Redesigning a nanobody against FliT

The target is the flagellar protein FliT from Larsenimonas.

Target sequence: MNANVTPRACYQALHKTTEALLSAAREGRFEELTERQQAYQRAFDRVAAIDTALGEADKQFEGKDELIRDVLAMNSELTRLIKEARTSLDKDTAGQQRTDKARLAYLSQSS

Starting nanobody, numbered sequentially along the chain: DVQLVESGGGLVQPGGSLRLSCAASESFIRGNNMAWYRQGPGEQRELVAVILPSGDAFYADSVKGRFTISRDNAKNMVYLLMSNLRPEDTAVYYCNRSNKDPWGQGTQVTVSS

Predicted structure:
């Protein structure tokens, strides 16, 4: 089934995949982190693509700022959890989350 | 040095199919998201479909299930396969990597009984 090209749907998918990634990290389900990181990255890439593809008016929707704030908060918590686990785990995941957080903040300001 | 050339448009009956092509320089297409837009008479240009370098694709609700965007990275080509065409699909179709300049001349698709 083809993905929806609306900005709301893309941002909602980003929120959902961020939640799933954070849930796995909180519960110590480390074997799931790679798959969930990939789903998160795919959703993030779609948000970035739709943001570039639409004009300013067309990329706005009610609740966008709240949704972005939620994702940023989850990313901050995820970064904290990964840093705490870093003494025994690969830090690449934490670095990617910090980079995506900066990019997401930029997208929120551009809108 | 960037040139966008859209082609493959034409006159077709409702229910028909067309395949649009987009050629541009390697540097314009390679590694970039690409999209198809359309602009009907008296309308603003609207997004139709987006494809990422990975091949992942998204569609406007109005064309979902009827249109397929694809890319051939080796040939620096992007395509839009349009099926089950309707009169409301009548528009000039454009490809681009963003909603900003530059734009090609587009290719006219006319769906008429």
């Amino acid at each position: 089934m083809n993905a929806n090209v609306t900005p709301r749907a893309c941002y909602q998918a980003l929120h959902k995949t961020t939640e799933a990634l954070l849930s796995a990290a909180r519960e110590g389900r480390f074997e799931e982190l790679t798959e969930r990181q990939q789903a998160y990255q795919r959703a993030f890439d779609r948000v970035a693509a739709i943001d570039t593809a639409l004009g300013e008016a067309d990329k706005q929707f009610e609740g966008k700022d709240e949704l972005i704030r939620d994702v940023l908060a989850m990313n901050s918590e995820l970064t904290r959890l990964i840093k705490e686990a870093r003494t025994s785990l690969d830090k690449d995941t934490a670095g990617q989350q910090r980079t995506d957080k900066a990019r997401l903040a930029y997208l929120s300001q551009s809108s | 040095d960037v040139q966008l050339v859209e082609s493959g448009g034409g006159l077709v009956q409702p229910g028909g199919s067309l395949r649009l092509s987009c050629a541009a320089s390697e540097s314009f297409i390679r590694g970039n998201n690409m999209a198809w837009y359309r602009q009907g008479p008296g309308e603003q240009r609207e997004l139709v479909a987006v494809i990422l370098p990975s091949g992942d694709a998204f569609y406007a609700d109005s064309v979902k299930g009827r249109f397929t965007i694809s890319r051939d990275n080796a040939k620096n080509m992007v395509y839009l396969l349009m099926s089950n065409l309707r009169p409301e699909d009548t528009a000039v179709y454009y490809c681009n990597r963003s909603n900003k300049d530059p734009w090609g001349q587009g290719t006219q698709v006319t769906v008429s009984s």

No experimental measurements are involved, so all structures and binding effects here are computational predictions.

1. Problem: Suppose someone swaps F28Y, R30S and N99R into the starting nanobody, our first parent. Would that be a predicted upgrade for binding? Solution: No, a large downgrade. In the parent, N99 in CDR3 forms a backbone-to-backbone hydrogen bond with target T52 and rests against target L54, while F28 and R30 in CDR1 make no lasting contact. The variant has no reliable docking. Arginine's long, charged side chain may suit this uncharged patch poorly, though the CDR1 changes could also matter.

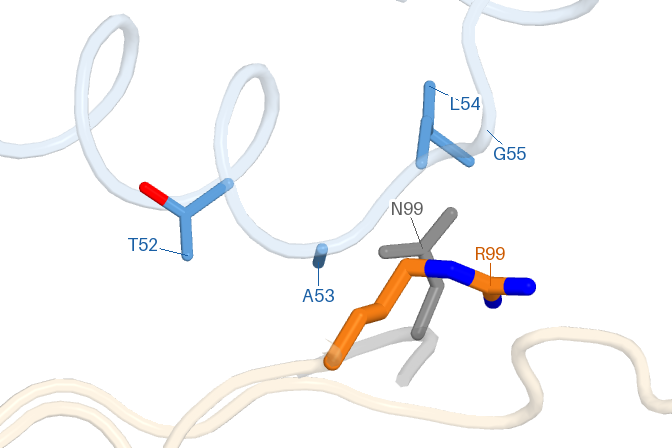
N99R beside target T52, A53, L54 and G55, with the old side chain gray, the new one orange and target residues blue. These views use one predicted model apiece and draw its polar contacts as dashes; the text follows the consensus of the predictions, so the two can differ.

2. Problem: How should the L52I, F58L, Y59F variant rank against the parent in predicted binding? Solution: Above it, and it becomes the parent. All three substitutions lie in CDR2. I52 keeps leucine's contacts with the target helix at D45 and A49 and adds R46. L58 holds on to target V5 and R46 but gives up A49, and F59, like the tyrosine, only grazes target N4 and V5. Binder N99 loses its hydrogen bond. The reshaped hydrophobic pair may fit the helix better, but no substitution can take sole credit.

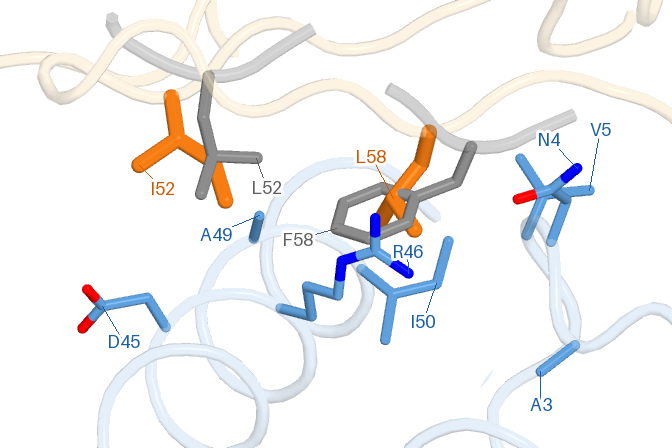
F58L and L52I near target V5, D45, R46 and A49.

3. Problem: What is the predicted effect of P53I and N99H on binding? Solution: Strongly unfavourable. Binder P53 in CDR2 has no persistent contact, whereas N99 now lies against the target loop at L54 and G55. The variant finds no dependable placement. Histidine's polar ring may fit that loop badly, or losing the rigid proline may alter CDR2.

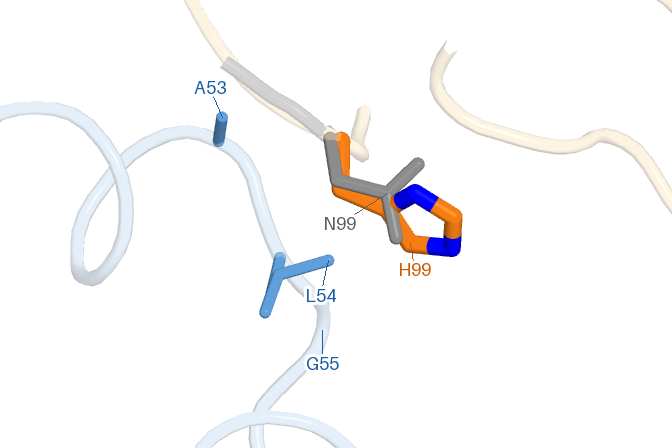
N99H overlaid on the parent's pose, by target A53, L54 and G55.

4. Problem: Is the I52V, D56Y variant predicted to outperform the parent at binding? Solution: No, it underperforms badly. In the parent's CDR2, D56 forms salt bridges with target R42 and R46, and I52 covers target D45, R46 and A49. Tyrosine removes the negative charge and valine shortens the hydrophobic side chain. Either could explain why the model cannot settle on a complex.

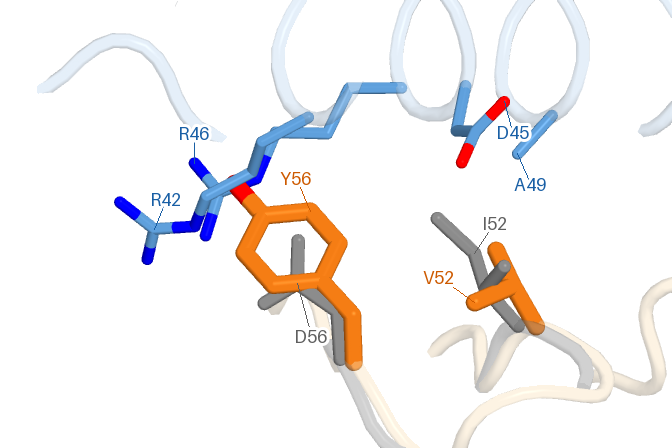
D56Y and I52V overlaid on the parent's pose, by target R42, D45, R46 and A49.

5. Problem: Do L58F, F59Y and N99K make the modelled association less stable? Solution: Yes, much less stable. The parent's L58 meets target V5 and R46, F59 brushes N4 and V5, and N99 meets L54 and G55; the variant's placement is uncertain. F58 and Y59 both come from the starting nanobody, so suspicion leans toward lysine, which brings a charge to an uncharged stretch of loop.

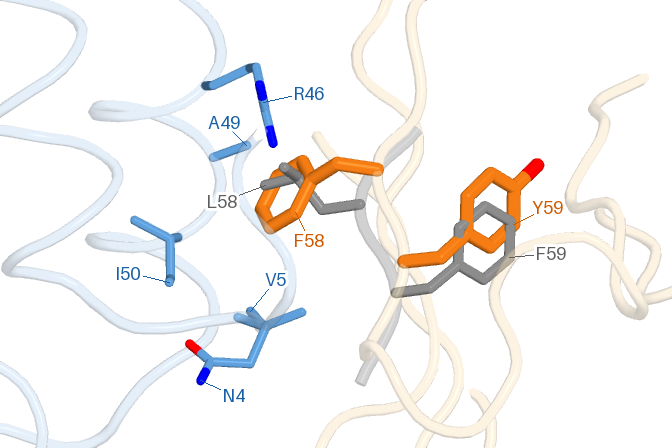
L58F and F59Y near target N4, V5, R46, A49 and I50.

6. Problem: In the computational model, do F59Y and N99Y tighten or loosen the complex? Solution: They tighten it, and this design becomes the parent. Y99 keeps the contacts with target L54 and G55 and restores the backbone hydrogen bond to target T52. Binder Y37 gains packing against target A53, and binder S98 against T52. Y59 still only skims the target's N-terminal loop, now including A3. A broad, neutral ring at 99 plausibly seats CDR3 better, although Y59 may contribute.

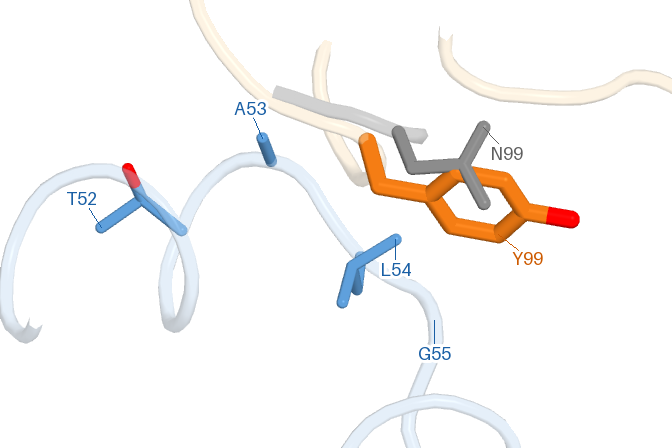
N99Y beside target T52, A53, L54 and G55.

7. Problem: Suppose the binder takes V50I, D56Q and Y99K. Would the model call that an upgrade? Solution: No, a steep downgrade. Glutamine cannot reproduce D56's salt bridge with target R46, and lysine removes the ring lying against target L54 and G55. Binder V50, in CDR2, lightly touches target A49, I50 and A53, where isoleucine might be crowded. With no trustworthy docking, these causes cannot be separated.

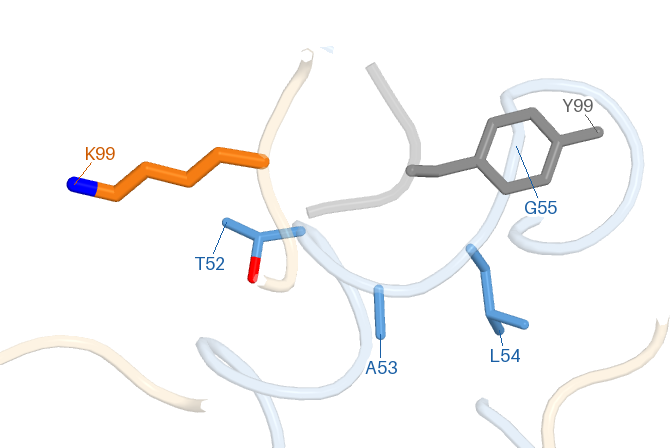
Y99K overlaid on the parent's pose, by target T52, A53, L54 and G55.

8. Problem: Where does the I52L, A57M, R97D variant rank against the parent in expected binding? Solution: Far below it. The parent's I52 sits against target D45, R46 and A49, while A57 in CDR2 has no regular contact and R97 in CDR3 just reaches target T52. The variant lacks a credible docking, and the contacts do not say why. Leucine docks in the starting nanobody, so the charge reversal at 97 or the added bulk at 57 may matter more.

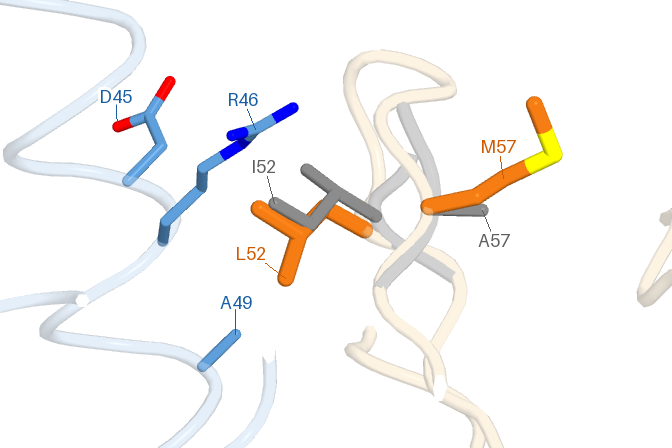
I52L and A57M overlaid on the parent's pose, by target D45, R46 and A49.

9. Problem: How do I52L, L58F and S98P affect predicted binding? Solution: Binding suffers greatly, and no clear complex emerges. The first two substitutions undo the pairing of I52 on the target helix with L58 against target N4, R46 and I50. Proline replaces a serine that contacts target T52, and it may constrain the backbone next to Y99's hydrogen bond.

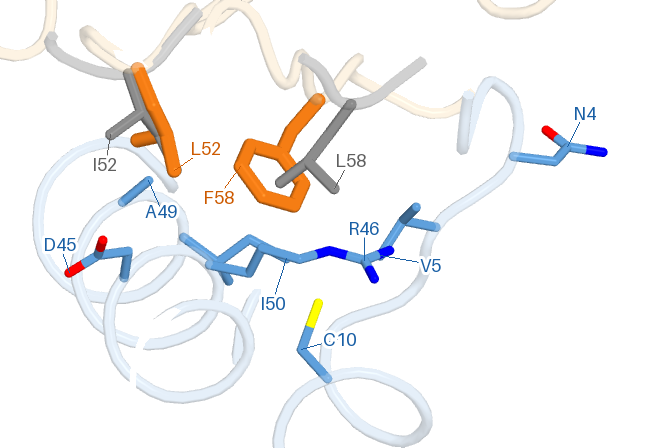
L58F and I52L near target N4, V5, D45, R46, A49 and I50.

10. Problem: Should we expect the N33K, D56S, S98A variant to bind better than the parent? Solution: No, much worse. In the parent, N33 in CDR1 rests on target A49, D56 pairs with target R46, and S98 meets target T52. The variant cannot be placed with confidence. Removing an acid and adding a lysine makes the binder more positive, probably a poor match for the helix's arginines.

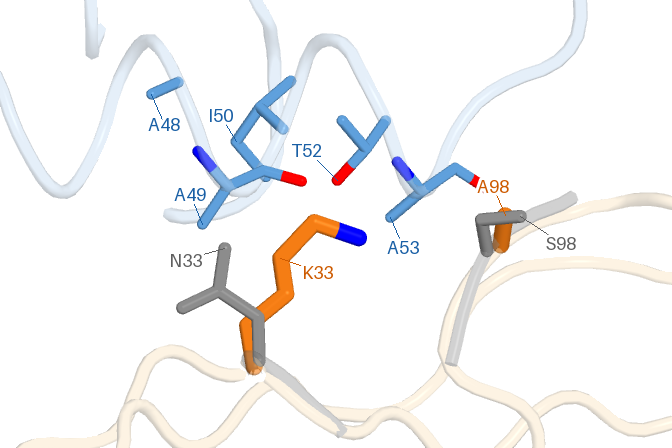
N33K and S98A overlaid on the parent's pose, by target A49, T52 and A53.

11. Problem: Are V50R, D56T and A57Y predicted to destabilise the association? Solution: Yes, severely, leaving no well-defined complex. Arginine replaces a small valine facing the nonpolar target residues A49, I50 and A53, where a buried charge would likely be costly. Threonine gives up the charge that pairs with target R46, and tyrosine adds bulk at a position with no consistent contact.

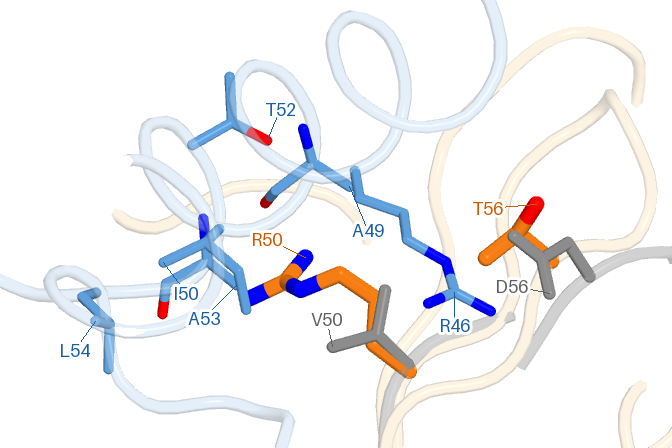
D56T and V50R overlaid on the parent's pose, by target R46, A49, I50 and A53.

12. Problem: Do P53S, L58F and Y99K tighten or loosen the modelled complex? Solution: They loosen it greatly. Binder S53, like the proline, stays out of regular contact. F58 trades target N4 and I50 for V5, C10 and A49, keeping R46. K99 retains target G55 and gains a salt bridge with target D58, but loses L54 and the hydrogen bond to T52. An exposed salt bridge may be poor compensation for tyrosine's fit, though the other substitutions could share the blame.

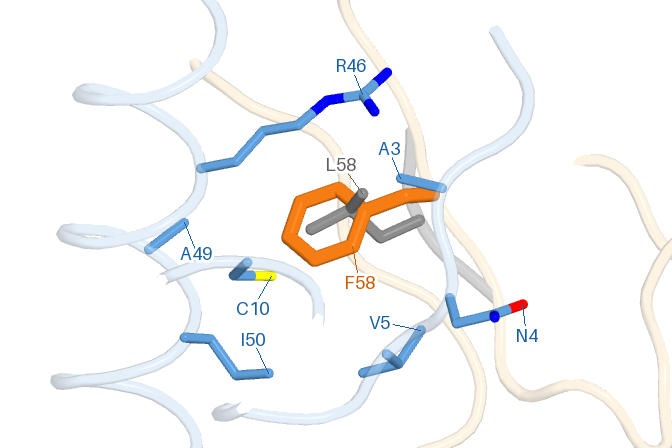
L58F near target V5, C10, R46, A49 and I50.

13. Problem: Suppose I52N and S98K go into the binder. Is that an upgrade in predicted binding? Solution: No, a major downgrade, with no convincing docking. Asparagine puts a polar amide where isoleucine lies against target A49 and the neighbouring D45 and R46, probably sacrificing hydrophobic packing. Lysine also replaces the small serine against target T52, and its share of the effect is unknown.

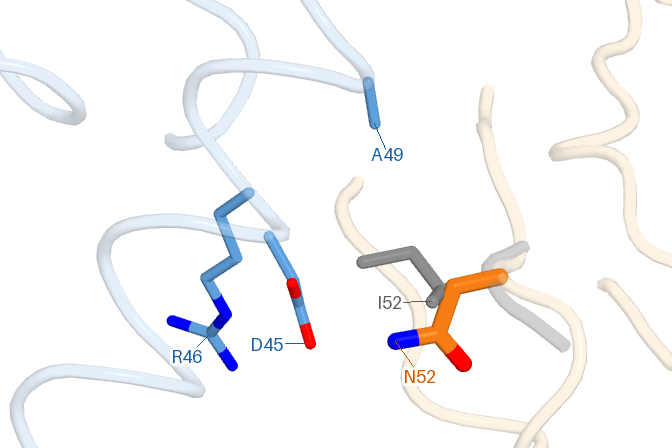
I52N overlaid on the parent's pose, by target D45, R46 and A49.

14. Problem: How should the P53I, Y59F, S98R variant rank against the parent in modelled binding? Solution: Above it, so all three substitutions carry forward. Where Y59 only skimmed the N-terminal loop, F59 forms a backbone-to-backbone hydrogen bond with target V5. Binder I53 has no lasting contact, R98 touches target T52 more lightly than serine did, and N33 loses target A49. The new bond may explain the gain, but F59 lacked it in design 2, so it likely reflects a small shift in how CDR2 sits. I53's presence here also points toward histidine as the trouble in design 3.

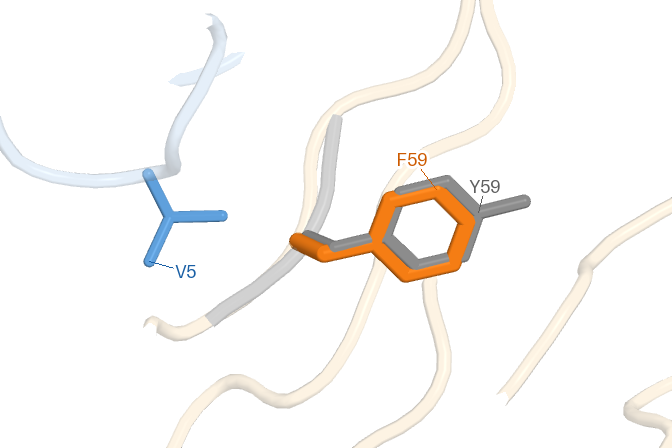
Y59F beside target V5.

15. Problem: What do L58D and Y99L do to predicted binding? Solution: They weaken it sharply. The parent's L58 nestles among target A3, N4, V5 and R46. Aspartate might seem a partner for that arginine, but it removes hydrophobic surface next to V5. Leucine at 99 lacks tyrosine's flat ring for covering target L54 and G55. The variant's docking is too uncertain to tell which matters more.

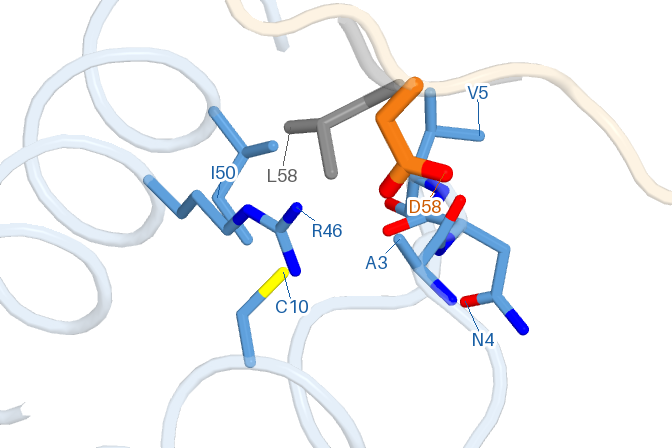
L58D overlaid on the parent's pose, by target A3, N4, V5 and R46.

16. Problem: Does the V50A, D56P variant outperform the parent in the model? Solution: No, it falls far short and finds no firm placement. Proline removes the charge behind the salt bridges with target R42 and R46 and may distort CDR2. Alanine shrinks a side chain that lightly touches target V5, A49 and A53, possibly leaving a gap.

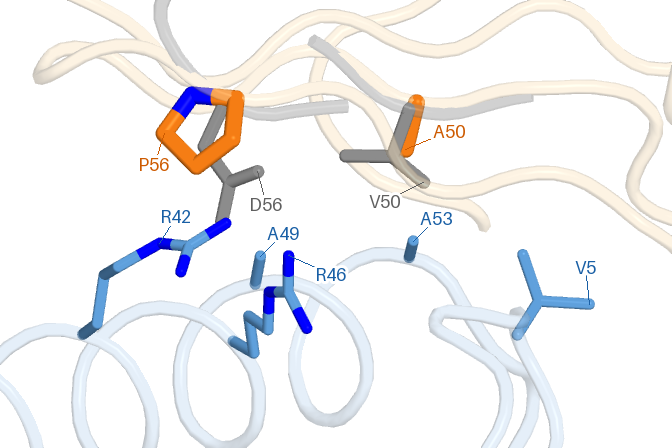
D56P and V50A overlaid on the parent's pose, by target V5, R42, R46, A49 and A53.

17. Problem: Do V50P, L58E and F59Y make the predicted association less stable? Solution: Yes, far less stable, with no reliable complex. Glutamate puts a charge where leucine packs against target V5, and proline may disturb the strand at binder position 50. Y59 appears in earlier parents, so it is the least likely culprit, though it could cost F59's hydrogen bond to target V5.

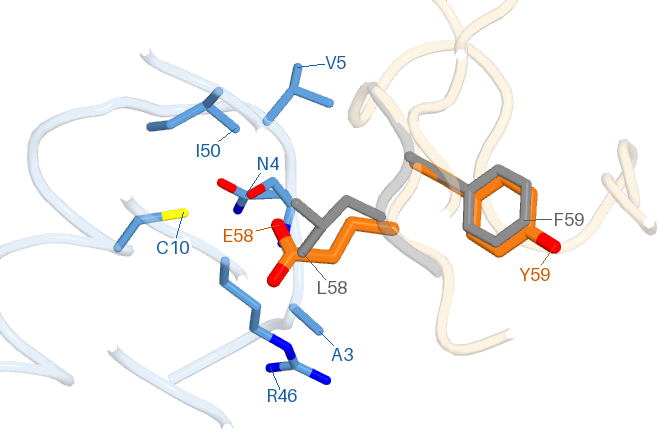
L58E and F59Y overlaid on the parent's pose, by target A3, N4, V5 and R46.

18. Problem: In the model, do L58G, F59V and Y99W tighten or loosen the complex? Solution: They loosen it drastically, and the binder's position becomes uncertain. Glycine deletes the side chain contacting target A3, N4, V5 and R46, while valine changes the residue whose backbone bonds to V5. Tryptophan might be too large beside target L54 and G55, but it cannot be judged apart from these changes.

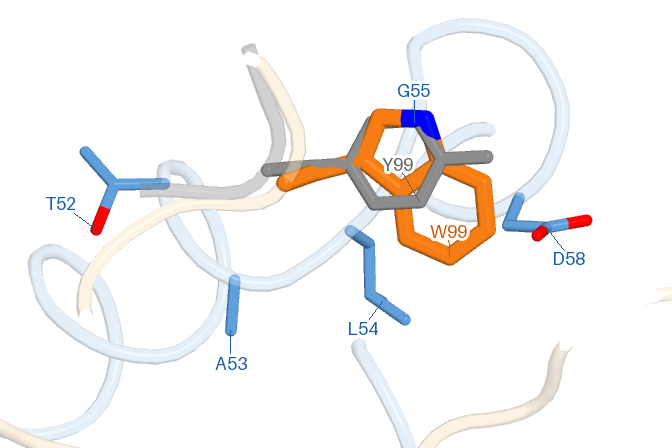
Y99W near target T52, A53, L54, G55 and D58.

19. Problem: Suppose someone introduces I52L, L58F and Y99D. Would predicted binding get an upgrade? Solution: No, a heavy downgrade, without a dependable docking. The reversions at 52 and 58 reshape the surface facing the target helix and N-terminal loop. Aspartate replaces the ring against target L54 and G55 with a short acid, which target D58 nearby might also repel.

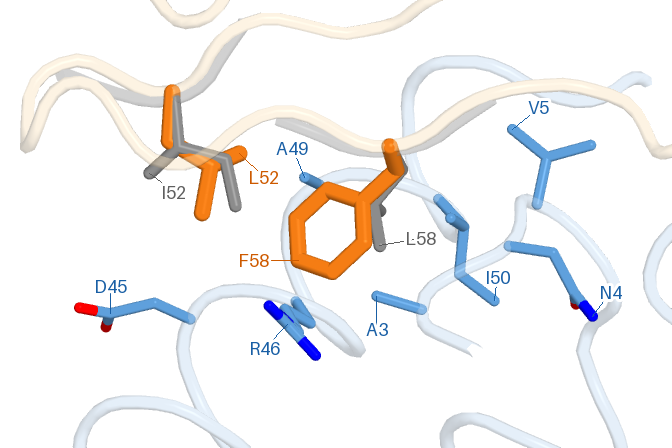
L58F and I52L overlaid on the parent's pose, by target V5, D45, R46 and A49.

Design 14 is the best overall, with a confidently modelled interface and far better predicted binding than the start. It carries L52I, P53I, F58L, Y59F, S98R and N99Y.

Final sequence: DVQLVESGGGLVQPGGSLRLSCAASESFIRGNNMAWYRQGPGEQRELVAVIIISGDALFADSVKGRFTISRDNAKNMVYLLMSNLRPEDTAVYYCNRRYKDPWGQGTQVTVSS

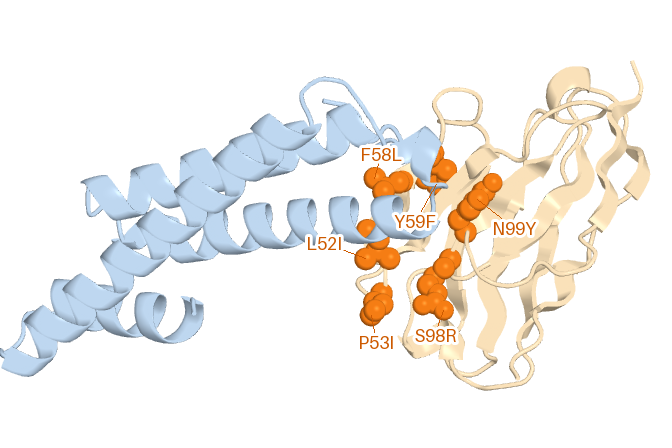
The whole final complex, with the target pale blue, the binder pale orange and side chains that differ from the start as orange spheres.

So what does FliT want from a binder? Along its helix, the predictions favor an acid at binder position 56 to pair with target R42 and R46, and isoleucine at 52 to lie against target D45, R46 and A49. At the N-terminal loop, they favor leucine at 58 and phenylalanine at 59, whose backbone bonds to target V5. Around target T52 to G55, they favor tyrosine at 99, supported by two unchanged framework residues: Y37 hydrogen-bonds to the backbone of target A53, and L47 packs against target V5, A53 and L54.

The predictions argue against removing D56's charge, replacing the binder's V50, making 52 polar, or placing a charge at 58 or 99. Every design changes several residues at once, so these preferences are inferred from recurring patterns, and none is tested alone.